# Nanobody variants against a PilT domain protein

The target is a bacterial PilT domain protein.

Target sequence: MRVLIDTHALIWFCEGNPSLSATARAAMEDAANERCVSHASAWEVAIKLSLGKLQIQGGYQMLFPGVLDANGFALLPPSVAHYQALIPLPRHHGDPFDRLIIAQAQVEGLTIVTCDTAFAAYGVPLLW

Starting nanobody, numbered sequentially along the chain: EVQLVESGGGLVQPGGSLTLSCAASGFTVSDYSMAWYRQAPGKKRELVAAILPLGVIYYMDSVKGRFTISRDNAKNSVYLQMNSLRAEDTAVYYCARVNMFRIDDPSWGQGTLVTVSS

Predicted complex (target, then binder):
């Protein structure tokens, strides 16, 4: 299966947080899956660290690229096709990082690992 | 009660090796992020290495390739293998249970002294 892991799922995975469902954890641990993390998540984390709204004990490099490399997660950069898909996207979700993740999943045919029920309105496959 | 007991510190010459051990009780080490920190005299305590619940490992740049963190779930213990030791590695080394993304203080052990000197 091919999955796009949202920012919260990635952080909860790293910290062993029980808020990460057993289904999401299993999908993220399975090396047979193609497991992607969006550049949107990397950018969002950097902004939150810069603003003091997130703290990472090992610094940004522990998560990007440390966790990705150790787990075989691919970092998914945005493309023009992703931005084109973003333009007509309905306003069910207002967060620009999440909107790009949704557009990327639509274009690339990825299932989003997320607990955010607002994603369901877009008809993208979700896993939780 | 959460307890962390470090051992294995000592005096070693430059280029030498030591293995630090951390025996944990009151919790399961594989359920938490476990870390080694060190503090040299007059310096801030710094993160040396961490092992996250799912086995993801982190090292500070200056110890990469020389130090190895590991975990033995059957013994509920965490280890730090330190090779190619340098004078700048001299510090009190602390085992910690950490919340990697929270501002909470870690749960600390009492520390074990490592001295690298000729």
């Amino acid at each position: 299966m091919r999955v796009l892991i949202d920012t919260h799922a990635l952080i909860w995975f790293c910290e062993g947080n029980p808020s990460l469902s057993a289904t999401a954890r299993a999908a993220m641990e399975d090396a047979a899956n193609e497991r992607c993390v969006s550049h949107a998540s990397a950018w969002e984390v950097a902004i939150k660290l810069s603003l003091g709204k997130l703290q990472i004990q090992g610094g940004y490099q522990m998560l990007f690229p440390g966790v990705l490399d150790a787990n075989g997660f691919a970092l998914l950069p945005p493309s023009v096709a992703h931005y084109q898909a973003l333009i007509p996207l309905p306003r069910h979700h207002g967060d620009p990082f999440d909107r790009l993740i949704i557009a990327q999943a639509q274009v690339e045919g990825l299932t989003i690992v997320t607990c955010d029920t607002a994603f369901a309105a877009y008809g993208v496959p979700l896993l939780w | 009660e959460v307890q962390l007991v470090e051992s294995g510190g000592g005096l070693v010459q430059p280029g030498g090796s030591l293995t630090l051990s951390c025996a944990a009780s009151g919790f399961t080490v594989s359920d938490y992020s476990m870390a080694w920190y060190r503090q040299a005299p007059g310096k801030k305590r710094e993160l040396v290495a961490a092992i996250l619940p799912l086995g993801v490992i982190y090292y500070m740049d200056s110890v990469k390739g020389r130090f190895t963190i590991s975990r033995d779930n059957a013994k509920n213990s965490v280890y730090l293998q330190m090779n190619s030791l340098r004078a700048e590695d001299t510090a009190v080394y602390y085992c910690a249970r950490v919340n990697m993304f929270r501002i909470d203080d870690p749960s600390w052990g009492q520390g074990t002294l490592v001295t690298v000197s000729s």

All structures and binding effects described here are computed predictions, and none has been measured.

## D104Y

D104Y, in the binder's CDR3, is predicted to impair binding severely. The aspartate only grazes target Q57, and the tyrosine variant has no reliably modelled binding position. Added bulk or lost charge may disturb the loop, but so slight a contact does not explain the loss.

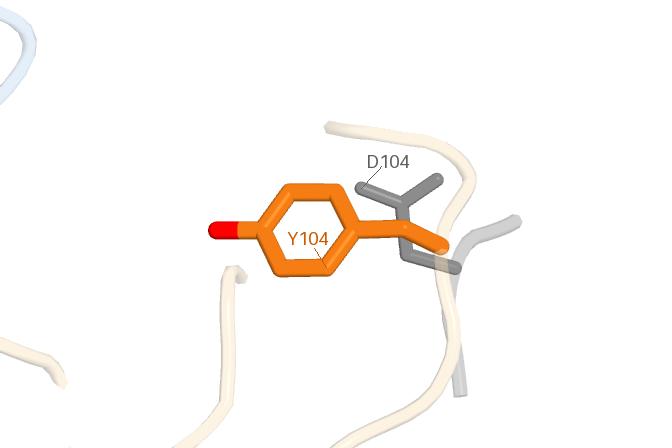
D104Y is overlaid on the earlier design's pose, old side chain gray and new orange, with no target residue (otherwise blue) close enough to draw. These views use one predicted model apiece and draw its polar contacts as dashes; some don't hold up in repeat predictions, and the text doesn't count them.

## F101R

The CDR3 mutation F101R is far inferior to the starting design by the score. The phenylalanine rests against target I11, C14, E15, I56 and M62, a largely nonpolar patch. With arginine the pose becomes uncertain, plausibly because burying a charge there is costly.

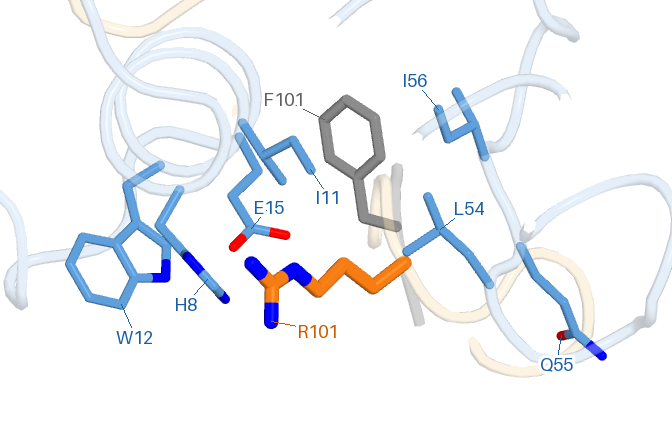
F101R is shown with target residues including I11, E15 and I56.

## Y58L

In CDR2, Y58L greatly impairs predicted binding. The tyrosine lies against target M62, whereas the leucine variant cannot be placed with confidence. Aromatic rings pair well with methionine, and a shorter, branched side chain may not reproduce that fit.

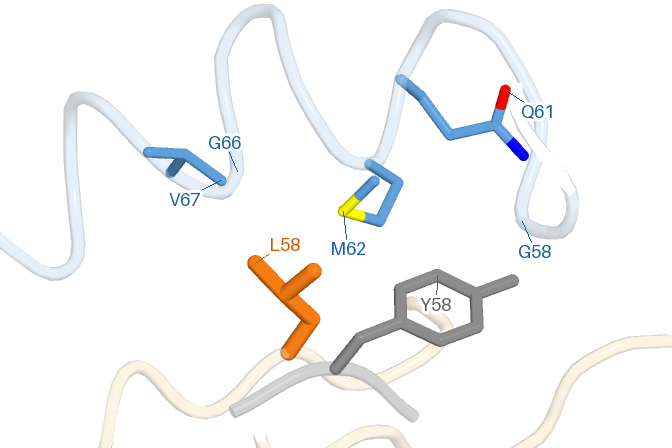
Y58L is shown near target M62, G66 and V67.

## D104P

D104P is inferior to the starting design by the score. The aspartate's marginal contact with target Q57 offers little explanation, and the variant's pose is unresolved. Proline removes a backbone NH and restricts the chain, which could change the shape of CDR3.

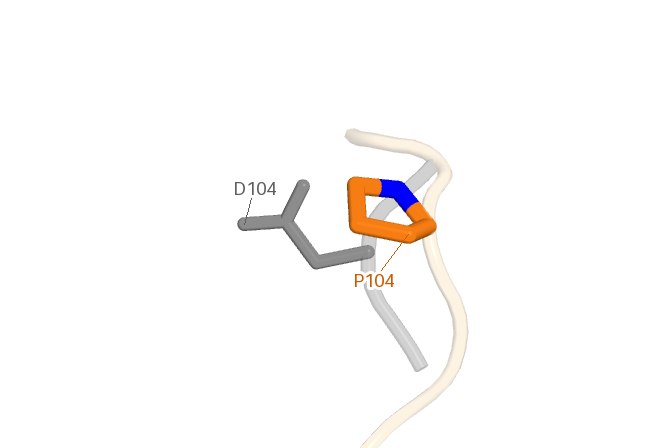
D104P is shown with no target residue close enough to draw.

## F101I

F101I is predicted to impair binding. Isoleucine keeps the position hydrophobic, yet no dependable pose emerges. The patch around target I11, C14 and I56 seems to need the reach or flat face of the ring as well.

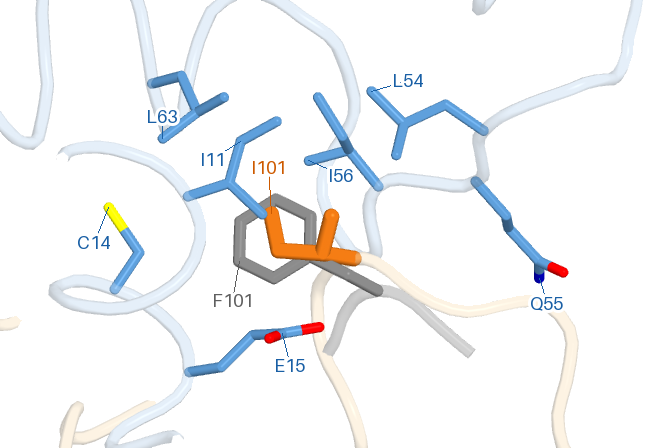
F101I appears with target residues including I11, C14 and I56.

## F101V

By the score, F101V is far inferior to the starting design. Valine is smaller still, and its contacts cannot be assigned reliably. It probably leaves much of the surface that phenylalanine covers unfilled.

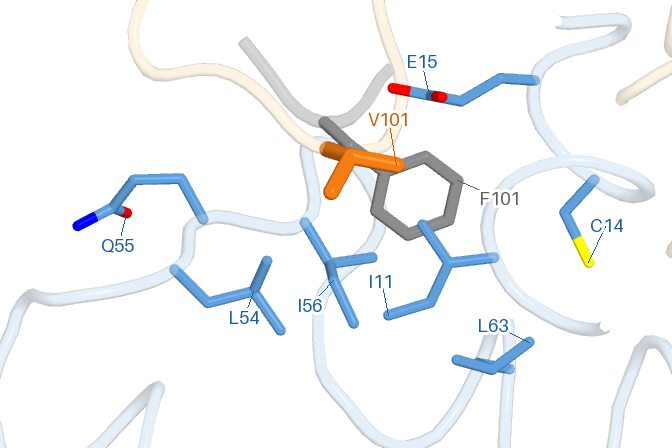
F101V is drawn beside target I11, C14, E15 and I56.

## Y58R

Y58R is expected to impair binding sharply. A flexible, charged chain replaces the ring that meets target M62, and the arrangement of the complex becomes uncertain. Together with Y58L, this suggests a preference for an aromatic side chain. The starting design remains the best design so far.

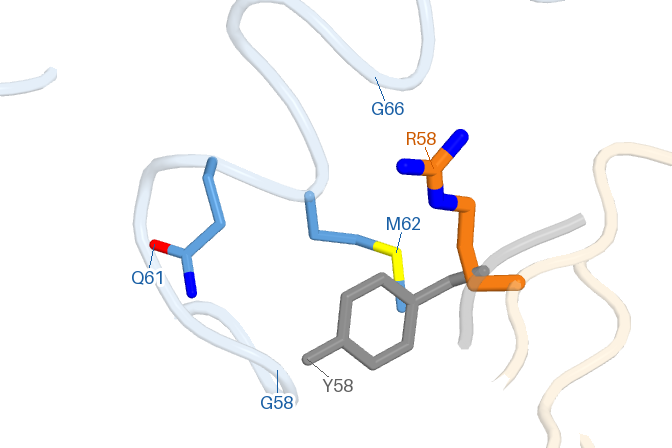
Y58R is shown with target G58, Q61, M62 and G66.

## I57L

The CDR2 mutation I57L is predicted to improve binding greatly. The isoleucine has no persistent target contact, while the leucine makes a backbone hydrogen bond to target N71. Neither side chain can form hydrogen bonds, so the benefit is probably conformational: moving the branch point away from the backbone may let this segment settle against the target. I57L is carried forward.

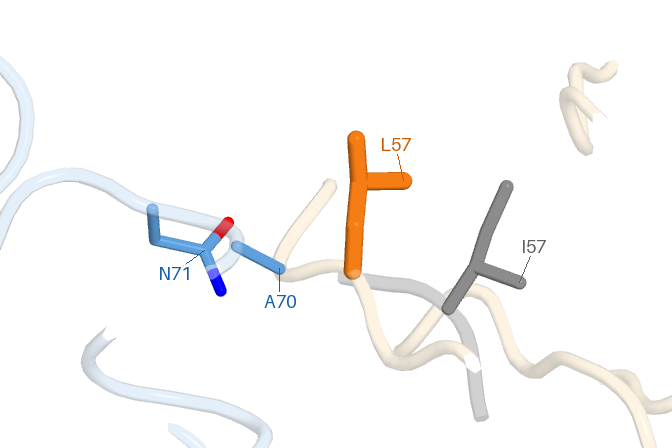
I57L is shown beside target A70 and N71.

## I103N

Adding I103N in CDR3 gives a variant superior by the score to the I57L design. In that design, the isoleucine sits against target Q55 and makes a backbone hydrogen bond to it. Asparagine keeps the packing without the bond, and binder V98 gains contact with target Q57. A polar side chain may better suit this glutamine-bearing target loop. The best design so far now carries I57L and I103N.

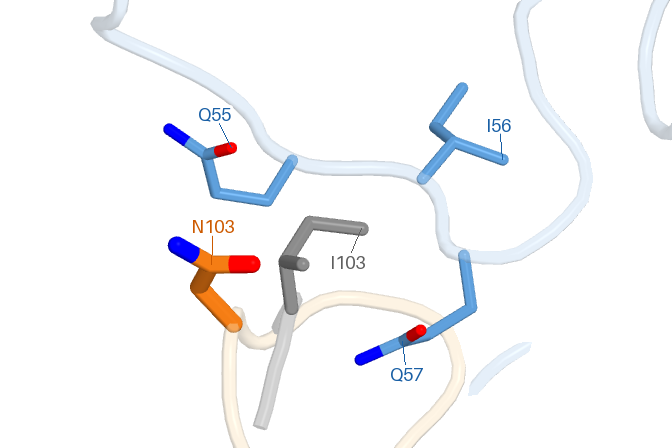
I103N appears with target Q55, I56 and Q57.

## M100L

M100L, in CDR3, impairs predicted binding relative to the best design so far. Both residues form a backbone-to-backbone hydrogen bond with target Q57 and touch target M62. Leucine also packs against Q57, and binder N99 gains a backbone hydrogen bond to that residue, while binder V98 loses its contact. These exchanges do not clearly explain the decline, although methionine's flexibility may allow a better fit.

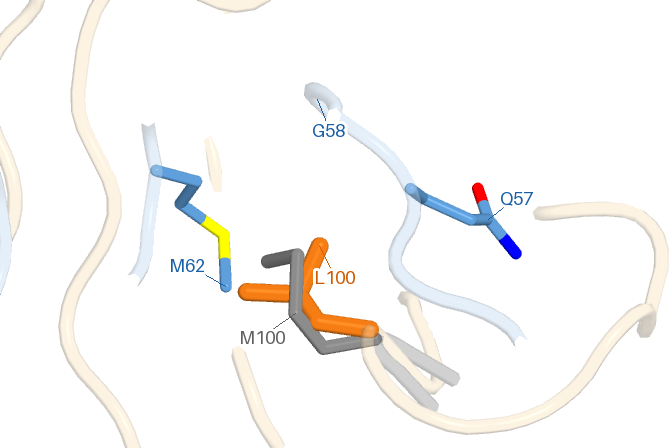
M100L is shown with target Q57, G58 and M62.

## V56I

The CDR2 variant V56I is far inferior by the score. Valine contacts target F13 and V67, and isoleucine additionally reaches target C14, but the salt bridge between binder K64 and target D69 disappears. The larger side chain may crowd this helical surface and shift the neighbouring framework.

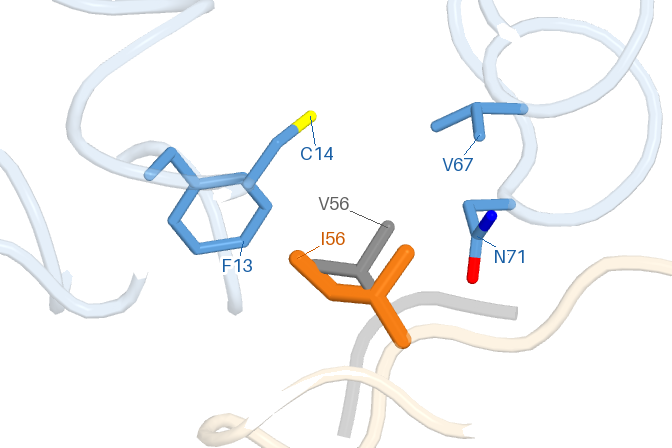
V56I is drawn among target F13, C14, V67 and N71.

## L54V

L54V in the binder's CDR2 is predicted to impair binding strongly. Leucine spans target F13, G16 and R25, whereas valine no longer reaches G16. Binder V98 and D104 also lose their contacts with target Q57. A new salt bridge from binder R102 to target E15 apparently cannot offset these losses.

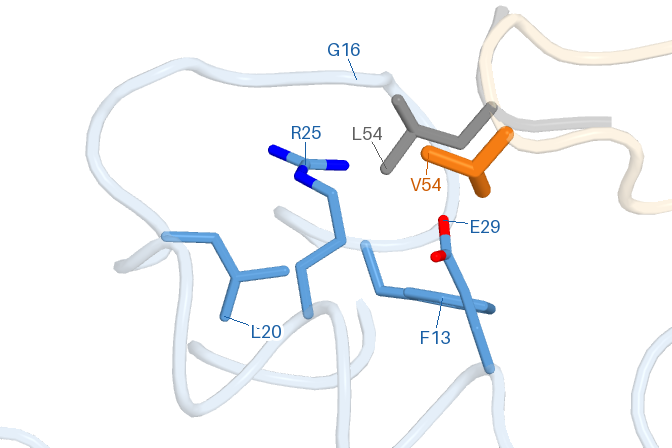
Binder L54V is shown with target residues including F13, G16 and R25.

## D104Y with I57L and I103N

Applied to the best design so far, D104Y is again inferior by the score. Here the aspartate makes a backbone hydrogen bond to target Q57. Tyrosine merely brushes Q57, and binder V98 loses its packing there, suggesting that aspartate helps hold CDR3 against the target loop.

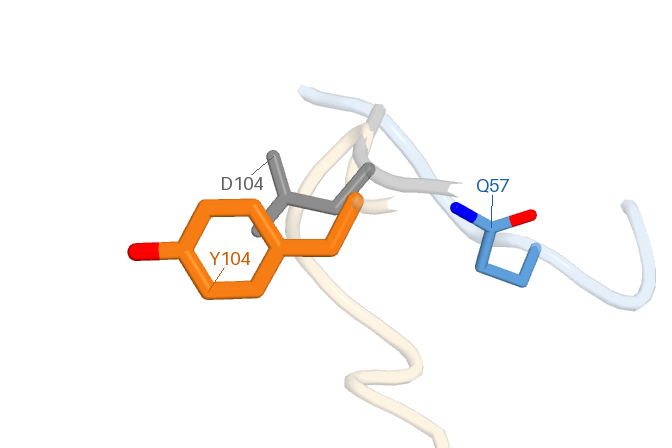
D104Y is shown beside target Q57.

## N103R

N103R leaves predicted binding essentially unchanged. Arginine preserves the packing against target Q55 and adds a hydrogen bond to it, whose benefit may be cancelled by the cost of ordering a long side chain. Asparagine is retained.

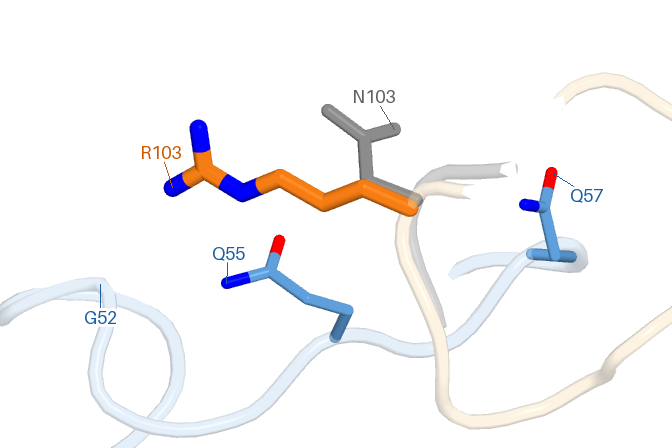
N103R appears with target G52, Q55 and Q57.

## L52M

In CDR2, L52M improves predicted binding over the best design so far. Leucine and methionine both lie against target C14, so the new contacts arise elsewhere. Binder framework residues Y37 and L47 gain a hydrogen bond to target Q57 and packing against target G58, respectively, and binder V56 reaches C14. The unbranched side chain may let the nanobody seat more closely. L52M is kept.

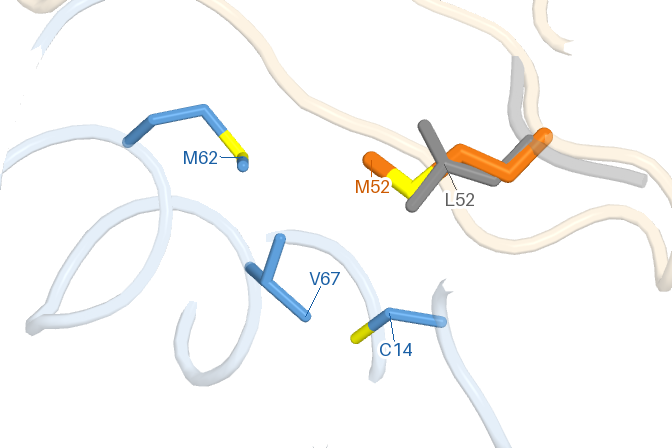
L52M is shown with target C14, M62 and V67.

## L52M, I57L and I103N together

The best design overall combines L52M, I57L and I103N. It is far superior to the starting design by the score, and its interface is modelled with confidence.

Final sequence: EVQLVESGGGLVQPGGSLTLSCAASGFTVSDYSMAWYRQAPGKKRELVAAIMPLGVLYYMDSVKGRFTISRDNAKNSVYLQMNSLRAEDTAVYYCARVNMFRNDDPSWGQGTLVTVSS

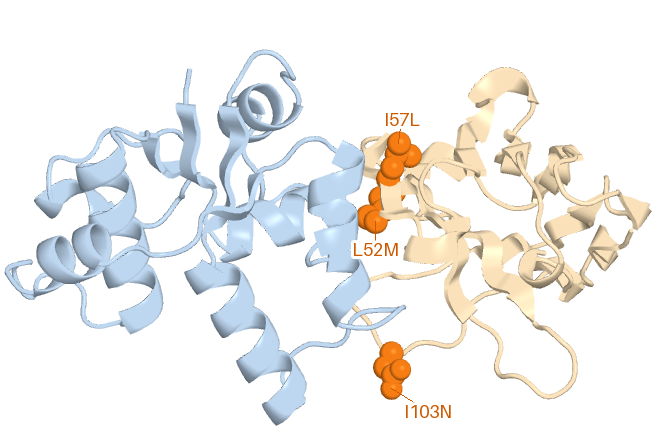
The final complex shows the target in pale blue and the binder in pale orange, with the side chains changed by L52M, I57L and I103N as orange spheres.

The predictions favor a binder that covers the target's helical surface with closely fitted hydrophobic side chains. Binder F101 supplies a ring for the patch around target I11, C14 and I56, and binder Y58 supplies another for target M62. Elsewhere in CDR2, the preferences are flexible methionine at 52, leucine's reach at 54, compact valine at 56, and leucine at 57, where the backbone bonds to target N71.

Along the target's Q55 to Q57 loop, the predictions favor backbone hydrogen bonds from binder M100, R102 and D104, with polar asparagine or arginine at 103. They disfavor aliphatic or charged replacements for the rings at 58 and 101, a shorter side chain at 54, a larger one at 56, leucine at 100, and tyrosine or proline at 104.